The starting design was a 67-residue minibinder modelled against the regulatory protein RecX from an Anaerolineae bacterium.

Target sequence: MTGTVTALKFQRRNRQRVSVYLDGAYAFGLPDTVAAQLRIGQTLTDGELAELKEQDNLERAYQRTLVLLSHRARSVMEIHRYLERLEVTQEAIAIIVERLTGYGYLDDLKFAQAWVSDRERFRPRSPAALRNELREKGISQEIIAQVLSEIDQDASAQHAAEAYARRLQHLDERSFRQKLGNHLLRRGFAHSVVWKVVDQMWQQQQDDNPQEEFNSWQ

Starting binder sequence: MKSLQQYLEEARRKYPNDPVAAADYVIKQVAGGFGNPEIIGEVIMGRFPDPEVDKKVEEYLRKARAQ

A model of the two together, with the target as the first chain:
């Protein structure tokens, strides 16, 4: 069965949706971005109608994942499981995950780093516990090993920095950061660890960790 | 082939604080006859509200109608 597009009308209550009229009668709604590919006078087969409905379902599911991601980072496995619970087809899940990954909204390394950082700050865990938690989130063994080794590097870099920074006490901030940073890089510490430790050491050199901008709290 | 939604997301990522540049980016991607120009124009104006964007959309629509 076929139908001819006779009208495309933005919906009154949601201007991001378009009502599609086939053969003079309302047929269904689509996201405005999907409806944009249609033209008045275009004839649609049953197969094309089914494809448009699938695109609508995909875009709705994609928008729901963006809402999830707005609250916290998610692993690829978490998004995959979420979409399976919404009964999204495996083909559509693959498309959504690829889009999210390509835009940087999904990144299992960043997820694992954020997970470990949150646990260290609020709910300290043993390395074995962290490994198990990350494995349950579907994080690869390679990424798990990397983020756990970064915890060890933080401690080692802090120790090395404390020894060397005593020689830099007279320097301004720019010179201090440059010399300490280069020292730690030459020792082989990762850039992320170096920047973190250098910043922490500069703040320590301001005598303690005072909150001068919060003097009213004291 | 990328969807209009994907072009919109790319534009926002590339020009997060410049709606005119973002709209211009999307217009360039769809200038070759992507679909329904009137709906595309409304989408762009709605996503990137700015008087200069309205002008760019009017030019896009003029070119699309001449074809």
């Amino acid at each position: 069965m076929t139908g001819t597009v006779t009208a495309l009308k933005f919906q009154r209550r949601n201007r991001q949706r378009v009502s599609v009229y086939l053969d003079g009668a309302y047929a269904f709604g689509l996201p405005d971005t999907v409806a944009a590919q249609l033209r008045i006078g275009q004839t649609l087969t049953d197969g094309e109608l089914a494809e448009l409905k699938e695109q609508d379902n995909l875009e709705r599911a994609y928008q729901r994942t963006l809402v999830l991601l707005s609250h916290r980072a998610r692993s690829v496995m978490e998004i995959h499981r979420y979409l399976e619970r919404l009964e999204v087809t495996q083909e559509a899940i693959a498309i959504i995950v690829e889009r999210l990954t390509g835009y940087g909204y999904l990144d299992d390394l960043k997820f694992a780093q954020a997970w470990v950082s949150d646990r260290e700050r609020f709910r300290p865990r043993s390395p074995a516990a962290l490994r198990n938690e990350l494995r349950e989130k579907g994080i690869s063994q390679e990424i798990i090993a990397q983020v756990l080794s970064e915890i060890d590097q933080d401690a080692s870099a802090q120790h090395a920095a404390e020894a060397y920074a005593r020689r830099l006490q007279h320097l301004d901030e720019r010179s201090f950061r440059q010399k300490l940073g280069n020292h730690l890089l030459r020792r082989g510490f990762a850039h992320s660890v170096v920047w973190k430790v250098v910043d922490q050491m500069w703040q320590q050199q301001q005598d303690d960790n005072p909150q001068e901008e919060f003097n009213s709290w004291q | 082939m990328k969807s209009l939604q994907q072009y919109l997301e790319e534009a926002r990522r590339k020009y997060p604080n410049d709606p005119v540049a973002a709209a211009d980016y999307v217009i360039k991607q769809v200038a070759g006859g992507f679909g329904n120009p009137e709906i595309i124009g409304e989408v762009i104006m709605g996503r990137f509200p700015d008087p200069e964007v309205d002008k760019k959309v009017e030019e896009y629509l003029r070119k699309a109608r001449a074809q």

The binder's first helix lay against target T33, E59, Y62, R99 and Y103. A loop hydrogen-bonded to target A36, L38 and R39, and helix 3 covered target L8, F10, V18 and D32. All structures and binding effects described here were computed, and none was measured experimentally. Mutations always refer to the binder, and the starting design served as the first lead.

## Candidate 1

G33->Y and G35->D replaced loop glycines beside target R39, while R47->Y replaced a helix 3 arginine salt-bridged to target D32. Applied to the current lead, they strongly disfavored predicted binding and were discarded. No reliable pose emerged. Lost loop flexibility or the lost charge pair could have been responsible.

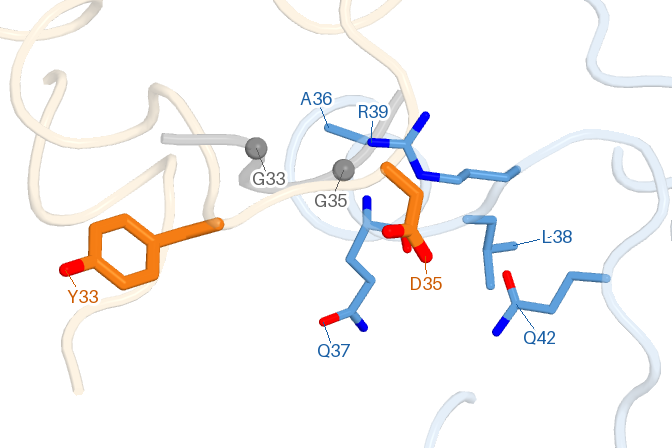
G35->D and G33->Y, overlaid on the earlier pose near target A36 to R39, with old side chains gray, new ones orange and target residues blue. Only one of the repeated predictions is pictured each time, with dashes for its possible hydrogen bonds; some don't hold up in repeat predictions, and the text doesn't count them.

## Candidate 2

L4->K and R13->A changed helix 1 residues that rested on target T33 and Y103, respectively. Relative to the current lead, computed binding deteriorated sharply, and the pair was dropped. The binder could not be placed with confidence, and the two effects could not be separated.

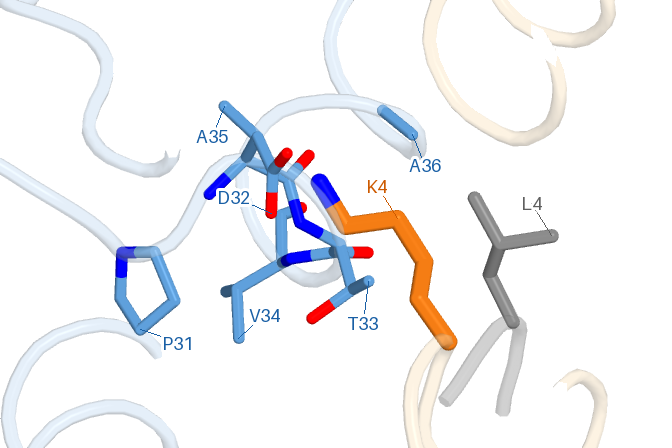
L4->K, overlaid on the earlier pose near target D32, T33 and A36.

## Candidate 3

R12->F altered a helix 1 position with no persistent target contact. With this mutation, binding was predicted to be better, and the candidate became the lead. F12 also lacked a steady partner in this model, so the contacts did not explain the gain.

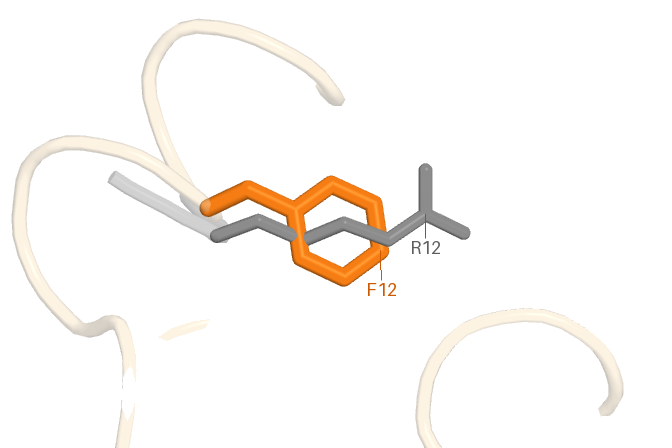
R12->F, with no target residue near enough to show.

## Candidate 4

Q5->Y changed a helix 1 residue touching target T33 and E59. In the loop, F34->N replaced a ring grazing target R39, and N36->D a residue that met target L8 and paired with the backbone of target A36 and L38. Placed in the current lead, the three shifted modelled binding very unfavorably and were rejected. Y5 touched target T33 and R99, N34 made a backbone hydrogen bond to target R39, and D36 kept the earlier contacts. The loop may have tolerated the added charge or lost ring poorly.

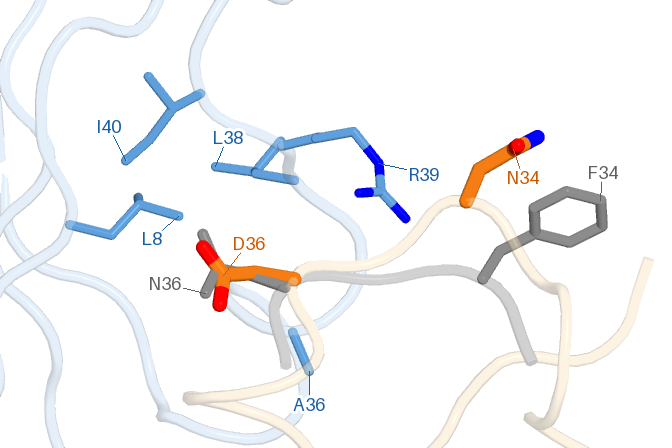
N36->D and F34->N beside target L8, A36, L38 and R39.

## Candidate 5

R13->K exchanged the helix 1 residue lying against target Y103. Once mutated, the binder was expected to grip about as tightly as the current lead, which was retained. K13 still met target Y103 and hydrogen-bonded to its backbone, consistent with a conservative substitution.

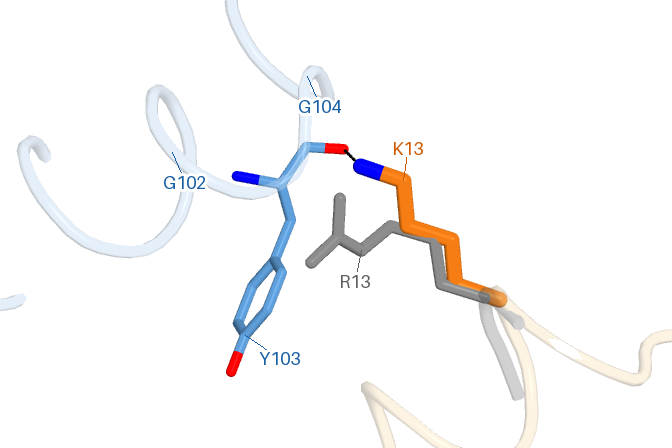
R13->K near target G102, Y103 and G104.

## Candidate 6

N36->V changed the loop residue paired with target A36 and L38, and V43->H a helix 3 residue against target D32. Applied together, they heavily disfavored predicted binding and were not kept. No dependable pose was found. Branched valine may have distorted the backbone pairing, or histidine may have crowded the interface.

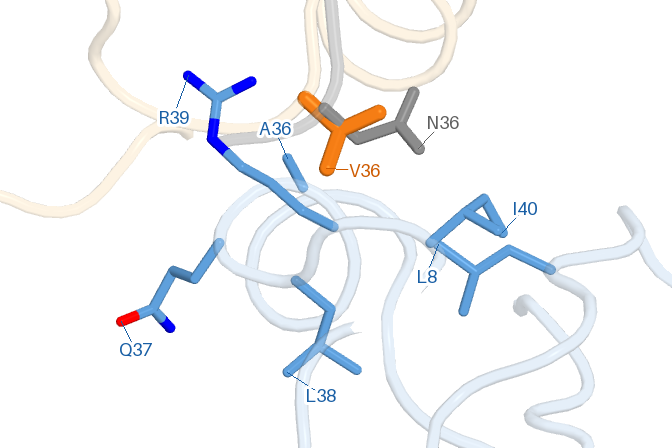
N36->V, overlaid on the earlier pose near target L8, A36 and L38.

## Candidate 7

L4->N replaced the helix 1 leucine on target T33. Against the current lead, computed binding deteriorated greatly, so leucine stayed. The binder's placement became uncertain, as in the candidate containing K4, suggesting that this position needed a nonpolar side chain.

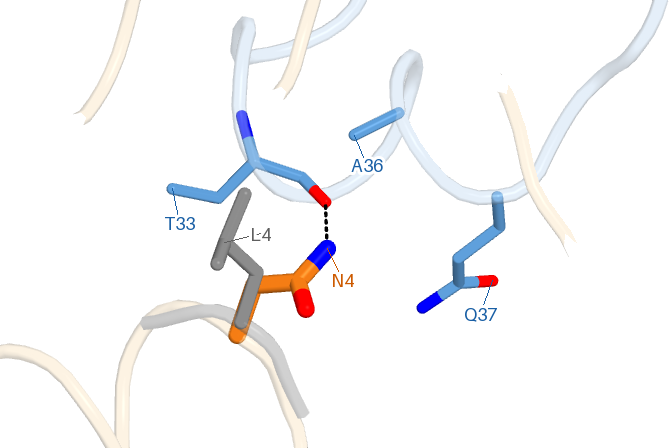
L4->N near target T33, A36 and Q37.

## Candidate 8

Q5->E altered the helix 1 contact with target T33 and E59, and G46->R a helix 3 position without a steady partner. With both made, binding was predicted to be better, and both were carried forward. E5 touched target R99 and hydrogen-bonded to target Y103, despite the nearby like charge of target E59. R46 took over binder R47's packing against target Q16 and its salt bridge to target D32, and bonded to the backbone of the similarly charged target R15. Either set of polar contacts could have helped.

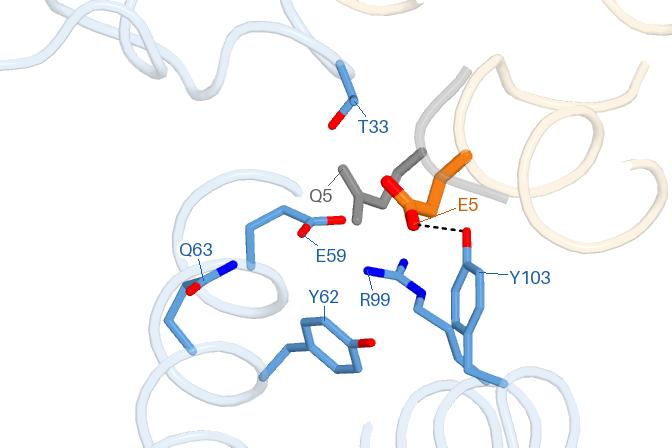
Q5->E among target T33, E59, R99 and Y103.

## Candidate 9

Q6->E changed a helix 1 residue that by then had no lasting target contact. Placed in the current lead, it left predicted binding where it was and was not adopted. E6 likewise found no partner, which probably explained the tolerance.

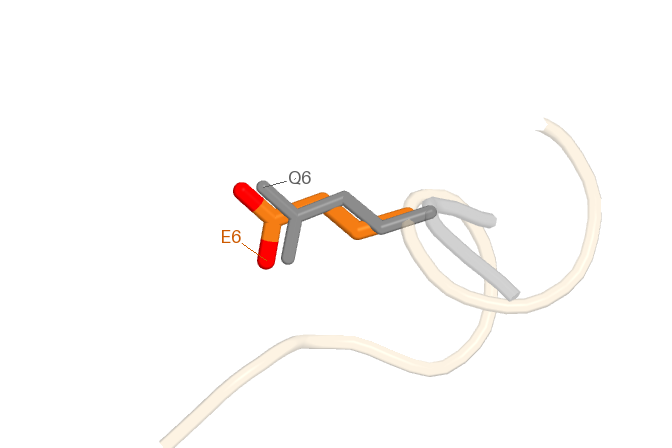
Q6->E, with no target residue within drawing range.

## Candidate 10

F34->D replaced the loop ring that now rested on target Q37. Once it was made, the binder was expected to grip more loosely, so F34 remained. D34 formed a backbone hydrogen bond to target R39, while binder E5 and E9 lost their hydrogen bonds to target Y103. The new bond apparently did not compensate for these changes and the lost aromatic packing.

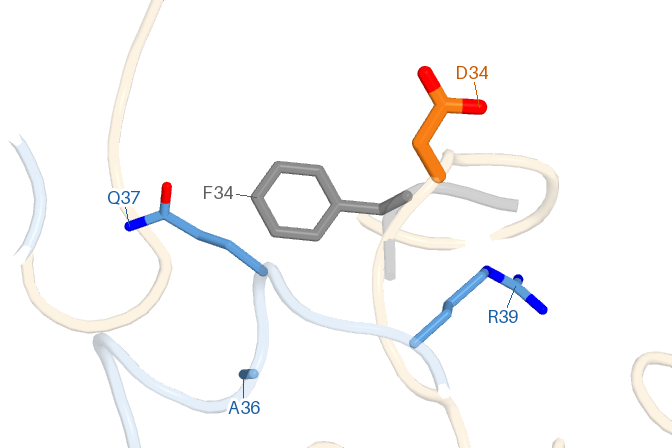
F34->D beside target A36, Q37 and R39.

## Candidate 11

E5->W and E9->M replaced helix 1 residues hydrogen-bonded to target Y103, and N36->I the loop residue paired with target A36 and L38. Applied to the current lead, they strongly disfavored computed binding and were discarded. No credible pose resulted. As with valine, branching near the backbone at position 36 may have contributed, though it was not tested alone.

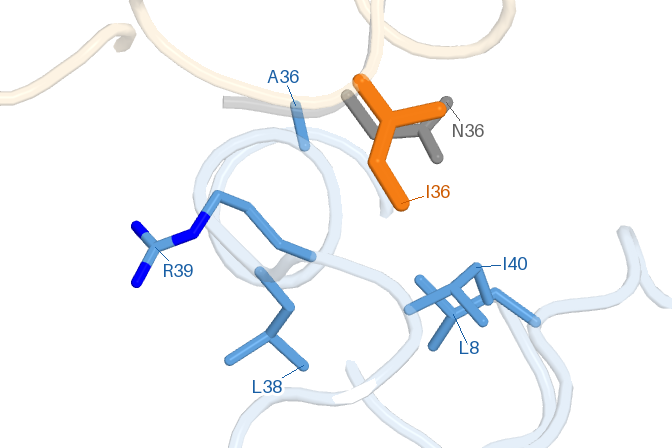
N36->I near target L8, A36, L38 and I40.

## Candidate 12

V43->K changed the helix 3 valine against target D32. Relative to the current lead, predicted binding deteriorated, and valine was kept. K43 hydrogen-bonded to target Q16 and salt-bridged to target D32, but binder R46 lost its own bridge. The two cations may have competed for one carboxylate.

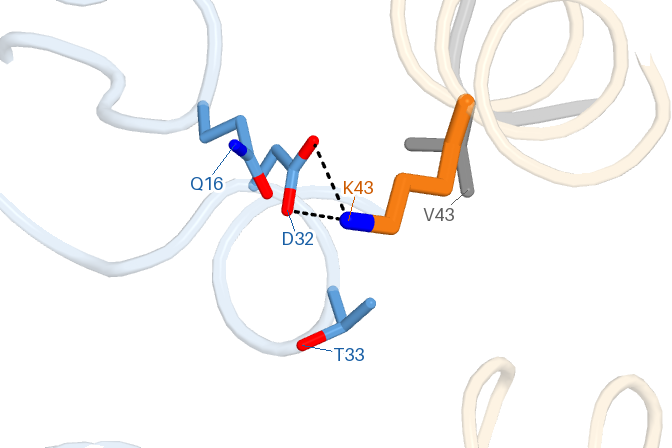
V43->K beside target Q16, D32 and T33.

## Candidate 13

E5->W replaced the helix 1 glutamate contacting target R99 and Y103, and F34->R the loop ring on target Q37. With these mutations, binding was predicted to be poorer, and the lead stood. W5 lay against target T33 and R99, and R34 made a backbone hydrogen bond to target R39. Binder F12 lost a contact it had acquired with target Y103, and binder N36 left target L8, suggesting a less favorable seating.

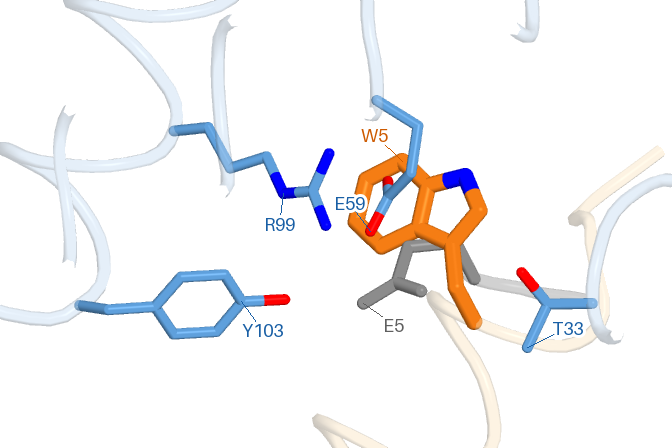
E5->W among target T33, E59, R99 and Y103.

## Candidate 14

I39->T shrank the helix 3 residue nestled among target L8, F10, V18, D32, A35 and A36. Placed in the current lead, it left modelled binding about unchanged and was not retained. T39 touched only target F10 and A36. New contacts from binder L4 to target Q37 and binder I40 to target A36 may have compensated.

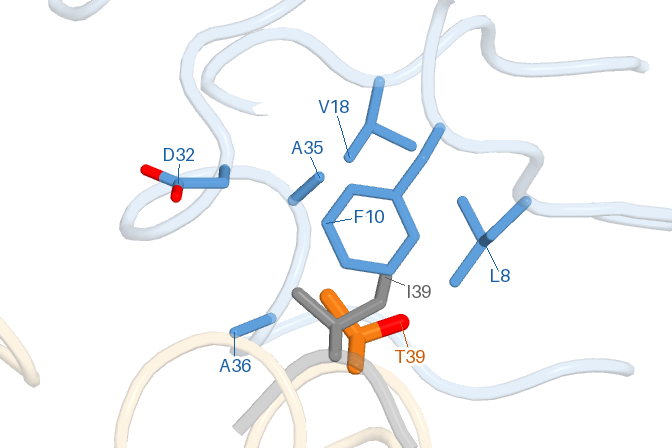
I39->T facing target L8, F10, V18 and A36.

## Candidate 15

G35->S added a side chain where the loop skimmed target A36 to R39. Once it was made, the expected grip matched that of the current lead, and glycine stayed. S35 hydrogen-bonded to the backbone of target Q37, but binder N36 lost its backbone pairing with target L38, plausibly an even trade.

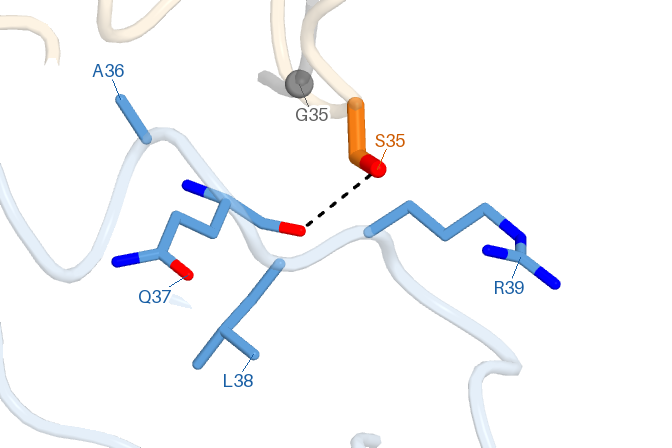
G35->S beside target A36, Q37, L38 and R39.

## Candidate 16

In helix 1, L8->V changed a residue only brushing target T33 and Y103, and E9->F one lying on target G102 and Y103. N36->Q lengthened the loop residue paired with target A36 and L38. Applied to the current lead, the three favored predicted binding and were adopted. V8 remained peripheral, while F9 spread across target E98, R99, G102 and Y103. Q36 kept the pairing and added a hydrogen bond to the backbone of target I40. Broader packing and longer polar reach were both plausible causes, but neither was isolated.

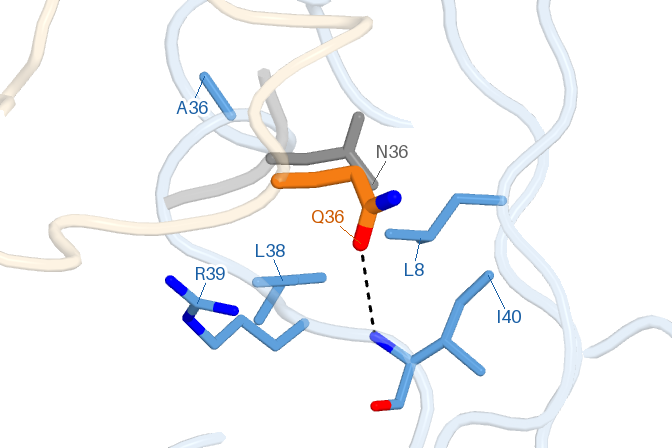
N36->Q near target L8, A36, L38 and I40.

## Candidate 17

G35->F replaced the loop glycine lightly touching target A36 to R39. Compared with the current lead, computed binding deteriorated, and the mutation was dropped. F35 met target A36, but binder Q36 lost its hydrogen bonds to target L38 and I40, suggesting that the ring displaced the loop.

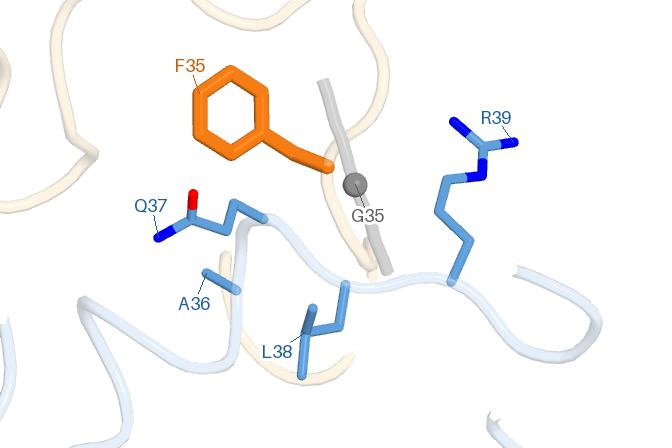
G35->F beside target A36, Q37, L38 and R39.

## Final design and target preferences

Candidate 16 was the best design, with predicted binding far better than at the start. It carried Q5->E, L8->V, E9->F, R12->F, N36->Q and G46->R.

Final binder sequence: MKSLEQYVFEAFRKYPNDPVAAADYVIKQVAGGFGQPEIIGEVIMRRFPDPEVDKKVEEYLRKARAQ

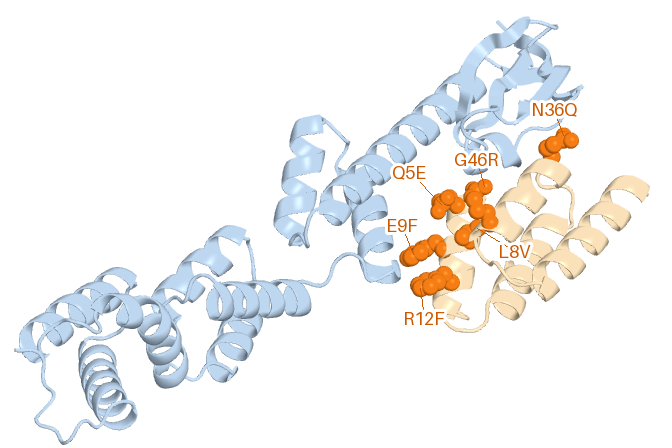
The final complex, with the target pale blue, the binder pale orange and side chains differing from the start as orange spheres.

In helix 1, the predictions favored nonpolar L4 against target T33 and A36, with E5 beside target T33 and R99 and aromatic F9 and F12 around target Y103. In the loop, they favored aromatic F34, a small residue at 35, and a neutral amide at 36 whose backbone paired with target A36 and L38. In helix 3, they favored compact V43 beside a single cation, R46, bridging to target D32. Binder I39 covered the nonpolar patch at target L8, F10 and V18, although threonine was tolerated. Support for E5, F9, Q36 and R46 came only from combined mutations.

The predictions argued against polar residues at binder position 4, loss of the ring at 34, bulk at 35, a competing cation at 43 and, less certainly, acidic or beta-branched residues at 36.